# A nanobody against a Duganella plasmid stabilization system protein

An arginine on one helix of the target, a plasmid stabilization system protein from Duganella, marked the binding site. It lay beside a β-strand and a hydrophobic patch, in a surface rich in positive charge. The binder was a nanobody, numbered here sequentially along its chain rather than by an antibody scheme. All structures and effects on binding were inferred by computation, and none was observed experimentally.

Target sequence: MKTRKVIVLDVARADFRKIKRHVKRDFGDLVWDEVNAEFKESIRKIGLNAEGGKNFTELEGVGGENFRMRLVRQTKVVYEFDDEKVLVHMFIHSNMDFRSHLFQRLFDI

Starting nanobody: QVQLQESGGGLVQPGGSLRLSCAASGTSARSPQMGWYRQAPGKERELVASIIEDFFDNYAESVEGRFTISRDNVKNTLYLQMNSLKPEDTAMYYCRDLISDSWGQGTQVTVSS

Predicted structure:
């Protein structure tokens, strides 16, 4: 089992901040504490076993073999990894067109 | 070009406390992601705690509830408050900028009666 350092990219931290704000506003601090704990556990699992996330079918055929996702409630945690590290690219709601969002972030388009 | 310098290590009795400091300069002074690692003799270097701007802090299970990571962005200093120290916490402690992958030279913590 290969443990990897986890880097959360600037744009993903911005995503997380928005999610925190929305959950606290709409559901309160106690619900946020539960959601935050689930994110924390998901990031821990990603660092311990990056290969265990779901494959990204949206990136098949375009070099996305090392991209994975894990679902935390209705939020997708999208990450990339190599032998030494994990890069967390985004936190996005399941019902958004994240292929377009992911391509924008990866290719700055 | 040393951008990370640890201090605050020493000899302490079981149950005692220490506060480690890591002075950061250059790009590490503004790094959004920093951590503390430790290496005991004959063991691999392991993550102790990490702090990520606008995110949650992370702790190794063995130190959760006893150690607290924190940061002073005015002084550009990363801290590790270590309470309820145990002999198994004995190690060389290293500061790391996880973005640039820079390391400090380490500070020794020895917990012994």
């Amino acid at each position: 089992m290969k443990t990897r350092k986890v880097i959360v990219l600037d744009v993903a931290r911005a995503d997380f901040r928005k999610i925190k704000r929305h959950v606290k506003r709409d559901f309160g601090d106690l619900v946020w504490d539960e959601v935050n704990a689930e994110f924390k556990e998901s990031i821990r699992k990603i660092g311990l076993n990056a290969e265990g996330g779901k494959n990204f079918t949206e990136l098949e055929g375009v070099g996305g073999e090392n991209f994975r996702m894990r679902l935390v409630r209705q939020t997708k945690v999208v990450y990339e990894f190599d032998d030494e590290k994990v890069l967390v690219h985004m936190f996005i709601h399941s019902n958004m067109d994240f292929r377009s969002h992911l391509f924008q972030r990866l290719f700055d388009i | 070009q040393v951008q990370l310098q640890e201090s605050g290590g020493g000899l302490v009795q079981p149950g005692g406390s220490l506060r480690l400091s890591c002075a950061a300069s250059g790009t590490s002074a503004r790094s959004p992601q920093m951590g503390w690692y430790r290496q005991a003799p004959g063991k691999e270097r392991e993550l102790v705690a990490s702090i990520i701007e606008d995110f949650f802090d992370n702790y190794a299970e063995s130190v959760e509830g006893r150690f607290t990571i924190s940061r002073d962005n005015v002084k550009n200093t990363l801290y590790l408050q270590m309470n309820s120290l145990k002999p198994e916490d004995t190690a060389m402690y290293y500061c790391r900028d996880l973005i640039s992958d820079s390391w400090g030279q380490g500070t020794q913590v020895t917990v012994s009666s």

In the starting model, the nanobody's CDR2 loop met that arginine, Arg13, and covered the patch around the target's Phe16. CDR1 and CDR3 lay along the target strand from Lys5 to Val8. Each variant was built on the best design so far, called the template, and compared with it. All mutations were in the nanobody.

## Polar contacts at the target's Lys5 and Arg13

The first variant had phenylalanine in place of Asp101, a CDR3 residue that formed a salt bridge with the target's Lys5. It was predicted to bind far worse, and no reliable complex emerged. Phenylalanine cannot pair with a positive charge, so loss of the salt bridge was the likely cause.

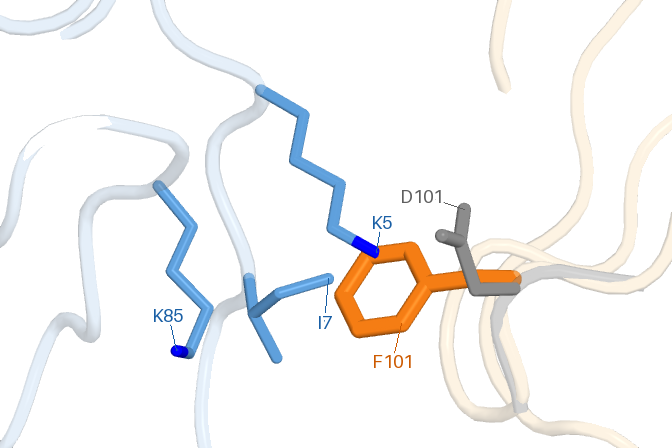
Phenylalanine in place of Asp101 near the target's Lys5 and Ile7, with the old side chain gray, the new one orange and target residues blue. Each close-up shows one of several predicted models, with close polar atoms joined by dashes; the text counts only contacts that most of the models share.

Arginine was tried in place of Glu53, whose backbone hydrogen-bonded to the target's Arg13 from CDR2. The mutation was expected to hurt badly, and the nanobody had no well-defined position. Although the original contact used the backbone, reversing the charge beside a basic surface may have introduced repulsion.

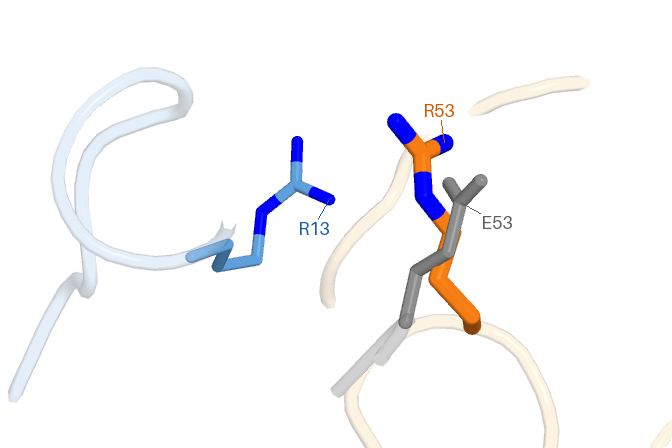
Arginine in place of Glu53, with the target's Arg13.

## CDR2 and the hydrophobic patch

Valine in place of Phe56 was paired with serine in place of Ile99. The CDR2 phenylalanine had packed against the target's Phe16, Phe39, Lys40 and Ile43, and the CDR3 isoleucine against its Ile7. Together the mutations were predicted to be strongly deleterious, leaving the binding mode uncertain. Both removed nonpolar surface, but their effects could not be separated.

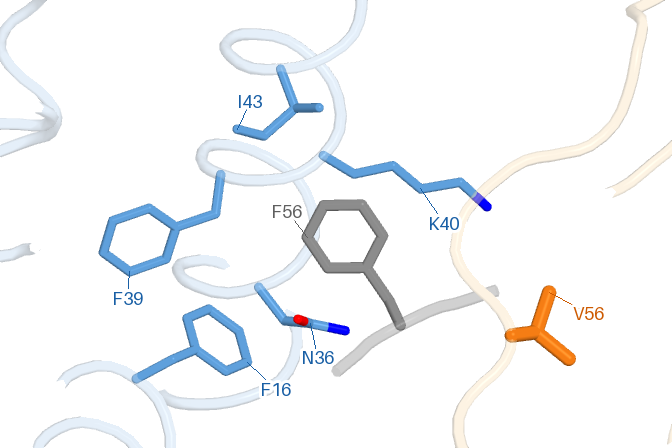
Valine in place of Phe56, among the target's Phe16, Phe39, Lys40 and Ile43.

Another variant carried tryptophan in place of Ile52, which rested against the target's Val8 and Arg13. Predicted binding was much worse, with no dependable placement on the target. The large indole ring probably did not fit the space between strand and helix.

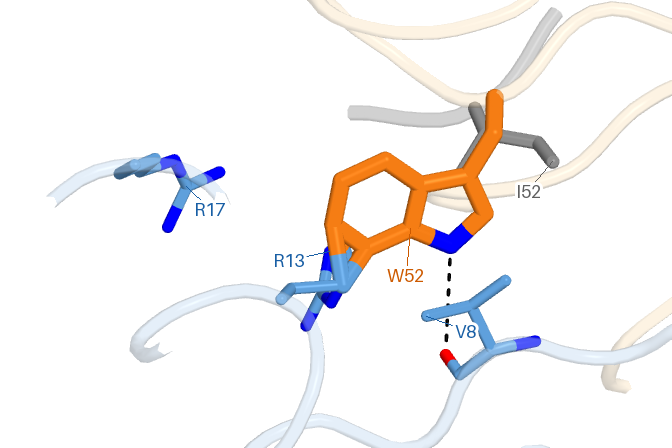
Tryptophan in place of Ile52, near the target's Val8, Arg13 and Arg17.

Leucine in place of Gln33 was combined with asparagine in place of both Glu53 and Asp54, and aspartate in place of Leu98. Gln33, in CDR1, had hydrogen-bonded to the backbone of the target's Val6 and Val8 and touched its Ile7. Asp54 had formed salt bridges with the target's Arg13 and Arg17, while the backbones of Glu53 and Leu98 bonded to Arg13 and Lys5, respectively. The set was expected to hurt severely and gave no credible complex. Losing strand hydrogen bonds and CDR2's charge pairing at once may have been too much, though no single mutation could be blamed.

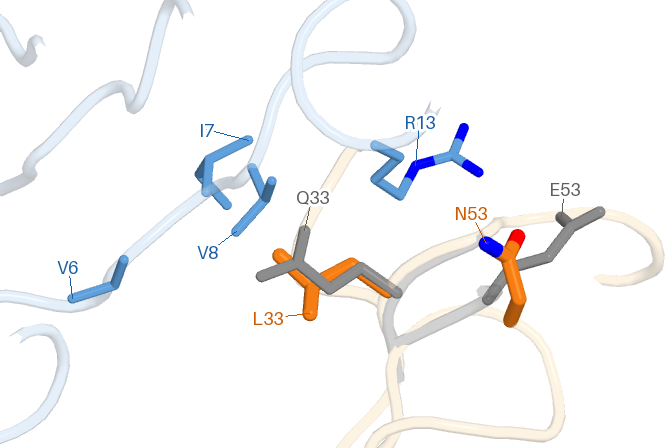
Leucine in place of Gln33 and asparagine in place of Glu53, with the target's Val6, Ile7, Val8 and Arg13.

Asparagine in place of Pro32 came with tyrosine in place of Phe55. The proline had lain against the target's Arg13, and the phenylalanine among its Val8, Phe16, Ile43 and Phe91. This variant was predicted to bind far worse, and its pose was unresolved. A hydroxyl in a nonpolar pocket or a looser CDR1 could each have contributed.

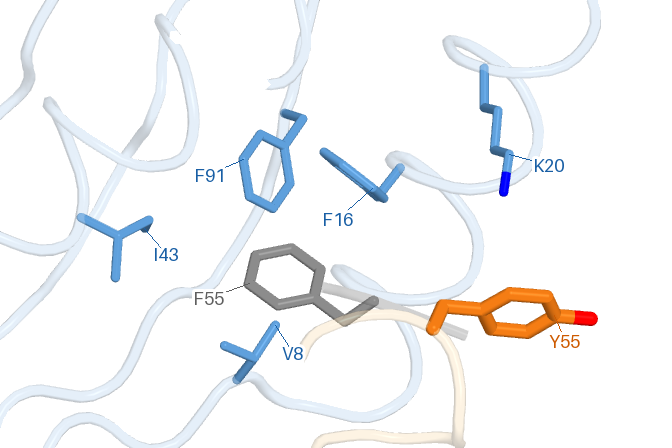
Tyrosine in place of Phe55, with the target's Val8, Phe16, Ile43 and Phe91.

Methionine in place of Phe55 altered the same pocket residue on its own. The mutation was predicted to be beneficial, and the variant became the template. Met55 kept the contacts with the target's Val8, Phe16 and Phe91, giving up Ile43 and reaching Arg13. The backbone of the nanobody's Asp57 also gained a hydrogen bond to the target's Lys40. A flexible, unbranched side chain may have filled the pocket while letting the loop settle more comfortably.

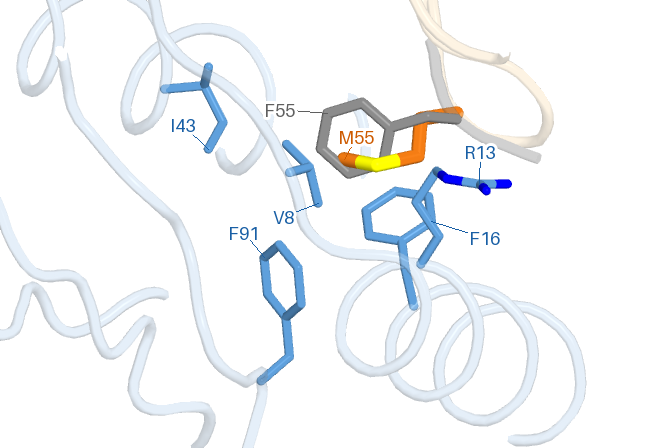
Methionine in place of Phe55, with the target's Val8, Arg13, Phe16, Ile43 and Phe91.

Next door, isoleucine in place of Phe56 changed the ring that lay against the target's Phe16, Phe39, Lys40 and Ile43. It was expected to hurt greatly, and no trustworthy pose was found. Hydrophobicity alone was evidently insufficient. A shorter, branched side chain probably could not cover this surface as the flat ring did.

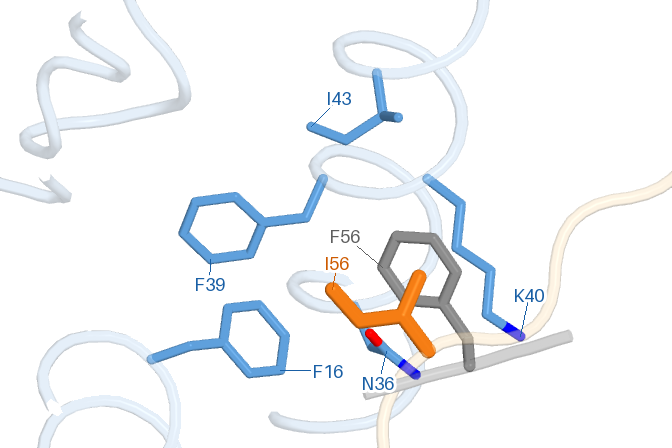
Isoleucine in place of Phe56, among the target's Phe16, Phe39, Lys40 and Ile43.

## The target strand and the flanks of the patch

One variant reworked CDR3 with phenylalanine in place of Arg96, isoleucine in place of Leu98, leucine in place of Ile99 and alanine in place of Asp101. The target's Lys5 had faced the like charge of Arg96, a backbone hydrogen bond from Leu98 and the salt bridge from Asp101. Ile99 had only grazed the target's Ile7. The combination was predicted to be highly deleterious, with no settled binding mode. Removal of Asp101 was a plausible cause, given the earlier single mutation there, but the others may have contributed.

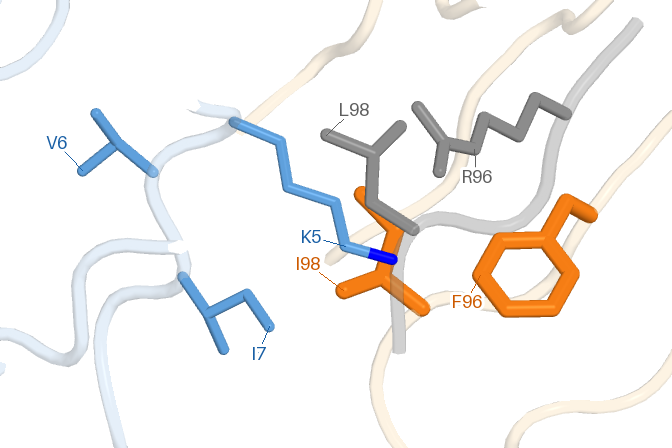
Isoleucine in place of Leu98 and phenylalanine in place of Arg96, beside the target's Lys5, Val6 and Ile7.

Tyrosine in place of Pro32 was tested with leucine in place of Met55. The proline had touched the target's Arg13, and the methionine its Val8, Arg13, Phe16 and Phe91. The pair was predicted to bind much worse. Tyr32 hydrogen-bonded to the backbone of the target's Val8 and Asp10 and packed against Asp10 and Arg13, but Leu55 fell short of Phe91. The nanobody's Glu53 gained a backbone bond to Arg13, while its Gln33 lost contact with Ile7, Ile52 with Arg13 and Leu98 with Lys5. Poorer filling of the pocket may have shifted the interface enough to outweigh the new bonds.

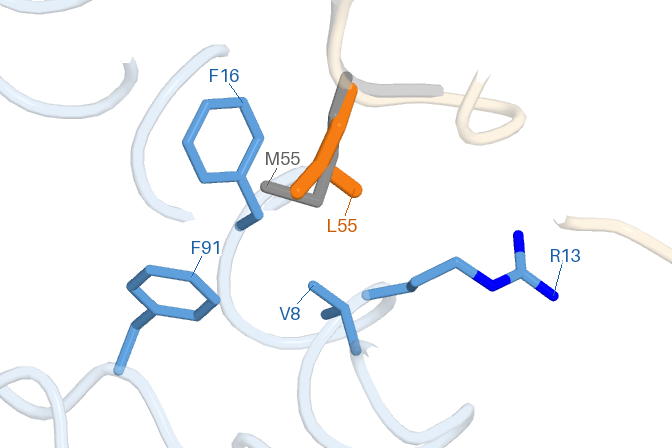
Leucine in place of Met55, with the target's Val8, Arg13, Phe16 and Phe91.

Valine in place of Asn58 accompanied phenylalanine in place of Leu98. The CDR2 asparagine had brushed the target's Lys40, and the leucine had made a backbone hydrogen bond to its Lys5. These mutations were expected to help, and both were carried forward. Val58 packed against the target's Arg44, and Phe98 kept the backbone bond while also lying against Lys5. The nanobody's Ile52 lost its contact with Arg13, and Asp57 its bond to Lys40. Lysine and arginine have long aliphatic stems, and covering them probably supplied the gain, though neither mutation was tested alone.

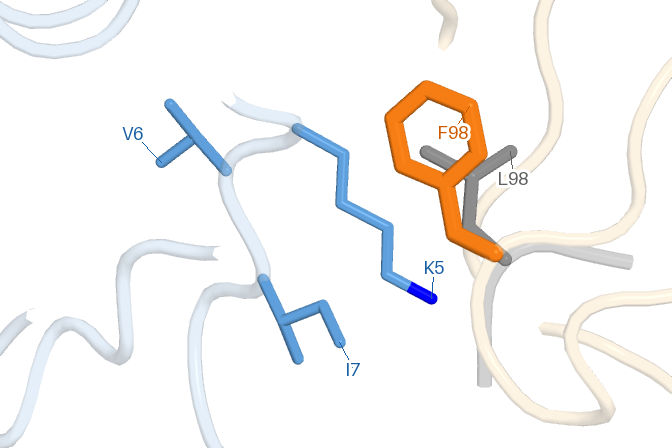
Phenylalanine in place of Leu98, beside the target's Lys5, Val6 and Ile7.

A further variant had glutamate in place of Gln33, leucine in place of Asp54, alanine in place of Val58 and lysine in place of Tyr59. Gln33 had touched the target's Ile7 and bonded to the Val8 backbone, and Asp54 had paired with its Arg13 and Arg17. Val58 had rested on the target's Arg44, which Tyr59 scarcely reached. Predicted binding was far worse, and the complex was poorly defined. Glutamate lacks glutamine's hydrogen-bond donor and leucine cannot form salt bridges, so several explanations were possible.

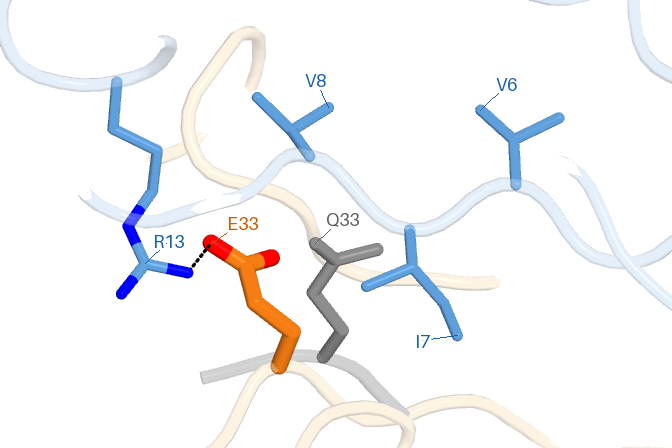
Glutamate in place of Gln33, with the target's Val6, Ile7, Val8 and Arg13.

Tyrosine in place of Phe56 and arginine in place of Asp101 altered, respectively, the ring beside the target's Phe16 and Phe39 and the salt bridge to its Lys5. They were predicted to be strongly deleterious and yielded no convincing pose. Repulsion from Lys5 might have been enough to explain this, so the effect of the added hydroxyl remained unknown.

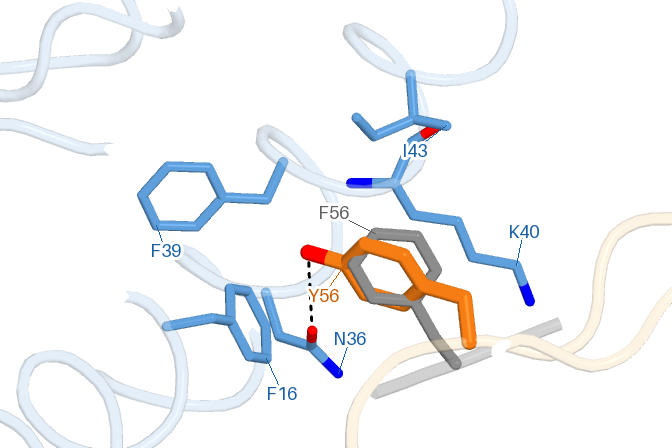
Tyrosine in place of Phe56, among the target's Phe16, Phe39, Lys40 and Ile43.

## Loop residues around the rim of the site

Lysine in place of Arg30, tyrosine in place of Pro32, glutamate in place of Asp57 and tyrosine in place of Arg96 were introduced together. Arg30 had made no lasting contact, while Pro32 and Asp57 only skimmed the target's Arg13 and Lys40, respectively. Arg96 had lain against the target's Lys5 despite their like charges. The variant was predicted to bind better and became the template.

Tyr32 again bonded to the backbone of the target's Val8 and Asp10 and packed against Asp10 and Arg13. Tyr96 covered Lys5 without repulsion, whereas Lys30 and Glu57 added no contacts. The nanobody's Ile52 regained Arg13, Val58 reached Ile43 and Phe98 reached Val6, although Phe98 lost its bond to Lys5 and Gln33 its contact with Ile7. The tyrosines were the likeliest contributors, but the variant isolated neither.

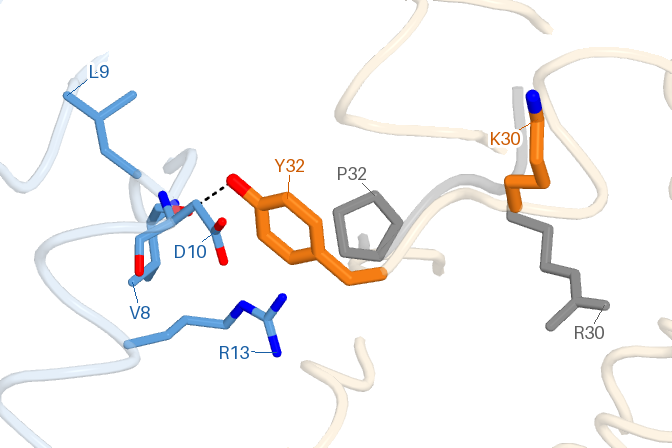
Tyrosine in place of Pro32 and lysine in place of Arg30, with the target's Val8, Leu9, Asp10 and Arg13.

Asparagine in place of Tyr32 was combined with leucine in place of both Met55 and Phe98, and arginine in place of Tyr96. Tyr32 had engaged the target's Val8, Asp10 and Arg13, and Met55 the pocket extending to its Phe91. Tyr96 had covered the target's Lys5, and Phe98 its Val6 and Ile7. The set was expected to hurt. Asn32 bonded to Asp10 and touched Arg13 but lost the backbone bonds, and Leu55 again missed Phe91. Arg96 restored the like charge beside Lys5, and Leu98 traded strand packing for a backbone bond to that lysine. The cost was probably shared among these changes.

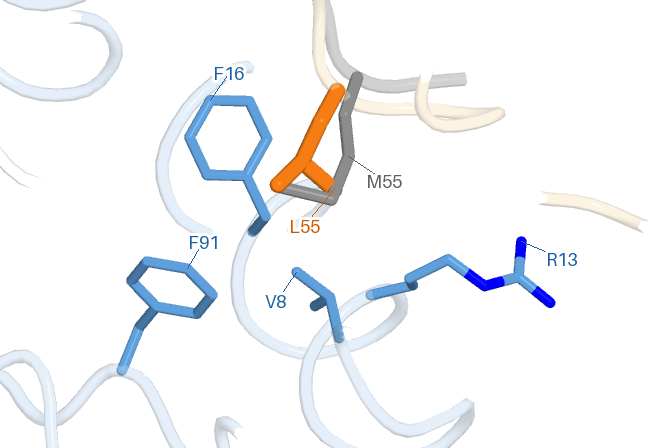
Leucine in place of Met55, with the target's Val8, Arg13, Phe16 and Phe91.

Another combination had lysine in place of Tyr32, arginine in place of Phe56, aspartate in place of Glu57 and leucine in place of Ile99. Tyr32 had bonded to the target backbone near Arg13, and Phe56 had covered the hydrophobic patch. Glu57 and Ile99 had only marginal contact with the target's Lys40 and Ile7. The variant was predicted to bind far worse. Lys32 put a positive charge against Arg13, and Arg56 touched the target's Asn36 and Lys40 but left Phe16, Phe39 and Ile43. Asp57 and Leu99 stayed peripheral. Repulsion and lost packing probably outweighed a new salt bridge between the nanobody's Glu64 and Lys40.

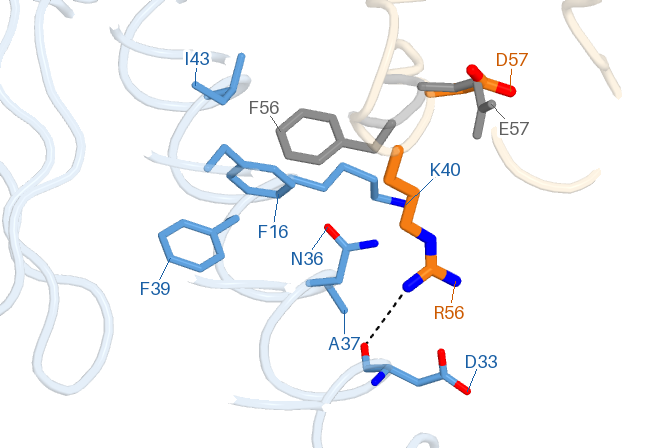
Arginine in place of Phe56 and aspartate in place of Glu57, with the target's Phe16, Asn36, Phe39, Lys40 and Ile43.

Glutamate was tried in place of Tyr96, whose ring lay against the target's Lys5. The mutation was predicted to be deleterious. Glu96 formed a salt bridge with Lys5, but the nanobody's Phe98 lost contact with the target's Val6. With Asp101 already paired to that lysine, another acid may have offered less than a ring that covered it and supported nearby packing.

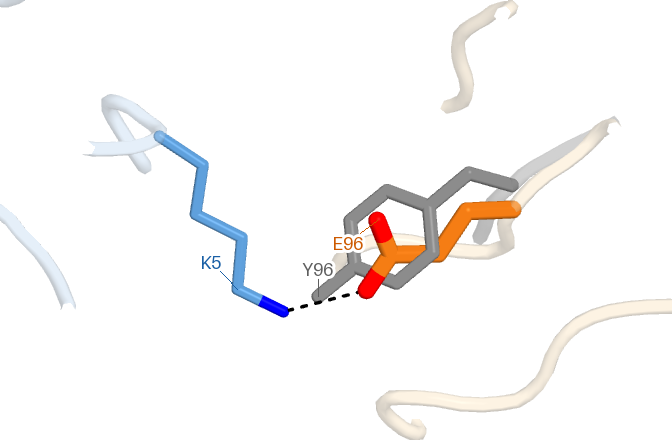
Glutamate in place of Tyr96, with the target's Lys5.

## The interface as a whole

The best design carried Lys30, Tyr32, Met55, Glu57, Val58, Tyr96 and Phe98. It was predicted to bind far better than the starting nanobody, and its interface was modelled with confidence.

Final nanobody: QVQLQESGGGLVQPGGSLRLSCAASGTSAKSYQMGWYRQAPGKERELVASIIEDMFEVYAESVEGRFTISRDNVKNTLYLQMNSLKPEDTAMYYCYDFISDSWGQGTQVTVSS

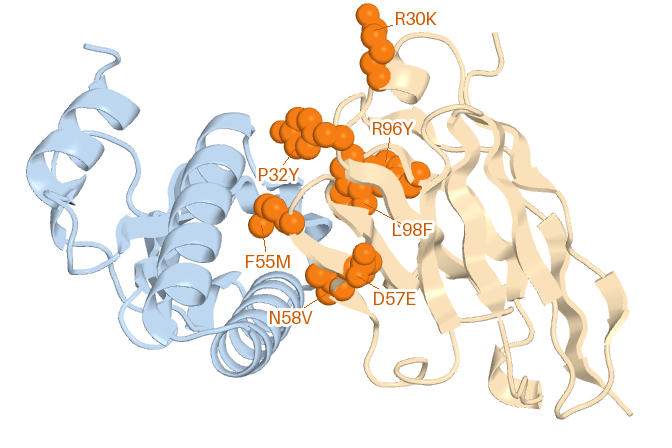
The final complex, with the target pale blue, the nanobody pale orange and side chains that differ from the start as orange spheres.

At the target's hydrophobic patch, the predictions favored flexible methionine at nanobody position 55, reaching Phe91, and phenylalanine at 56, covering Phe16 and Phe39. Near the target's Arg13, they favored keeping a compact Ile52 and the acidic Glu53 and Asp54. Along the target strand, the preferred design used the nanobody's Gln33 and Tyr32 for backbone hydrogen bonds, Asp101 for a salt bridge to Lys5, and Tyr96 and Phe98 for aromatic packing. Its Val58 added nonpolar contact with the target's Ile43 and Arg44. Support for Tyr32, Val58 and Phe98 came only from combined mutations.

The predictions argued against new positive charge near the target's Lys5 or Arg13, a bulky ring at nanobody position 52, branched side chains at 56 and probably 55, and loss of Asp101. They favored keeping the existing salt bridges and adding close packing around them, rather than giving up a ring at position 96 for another charge pair.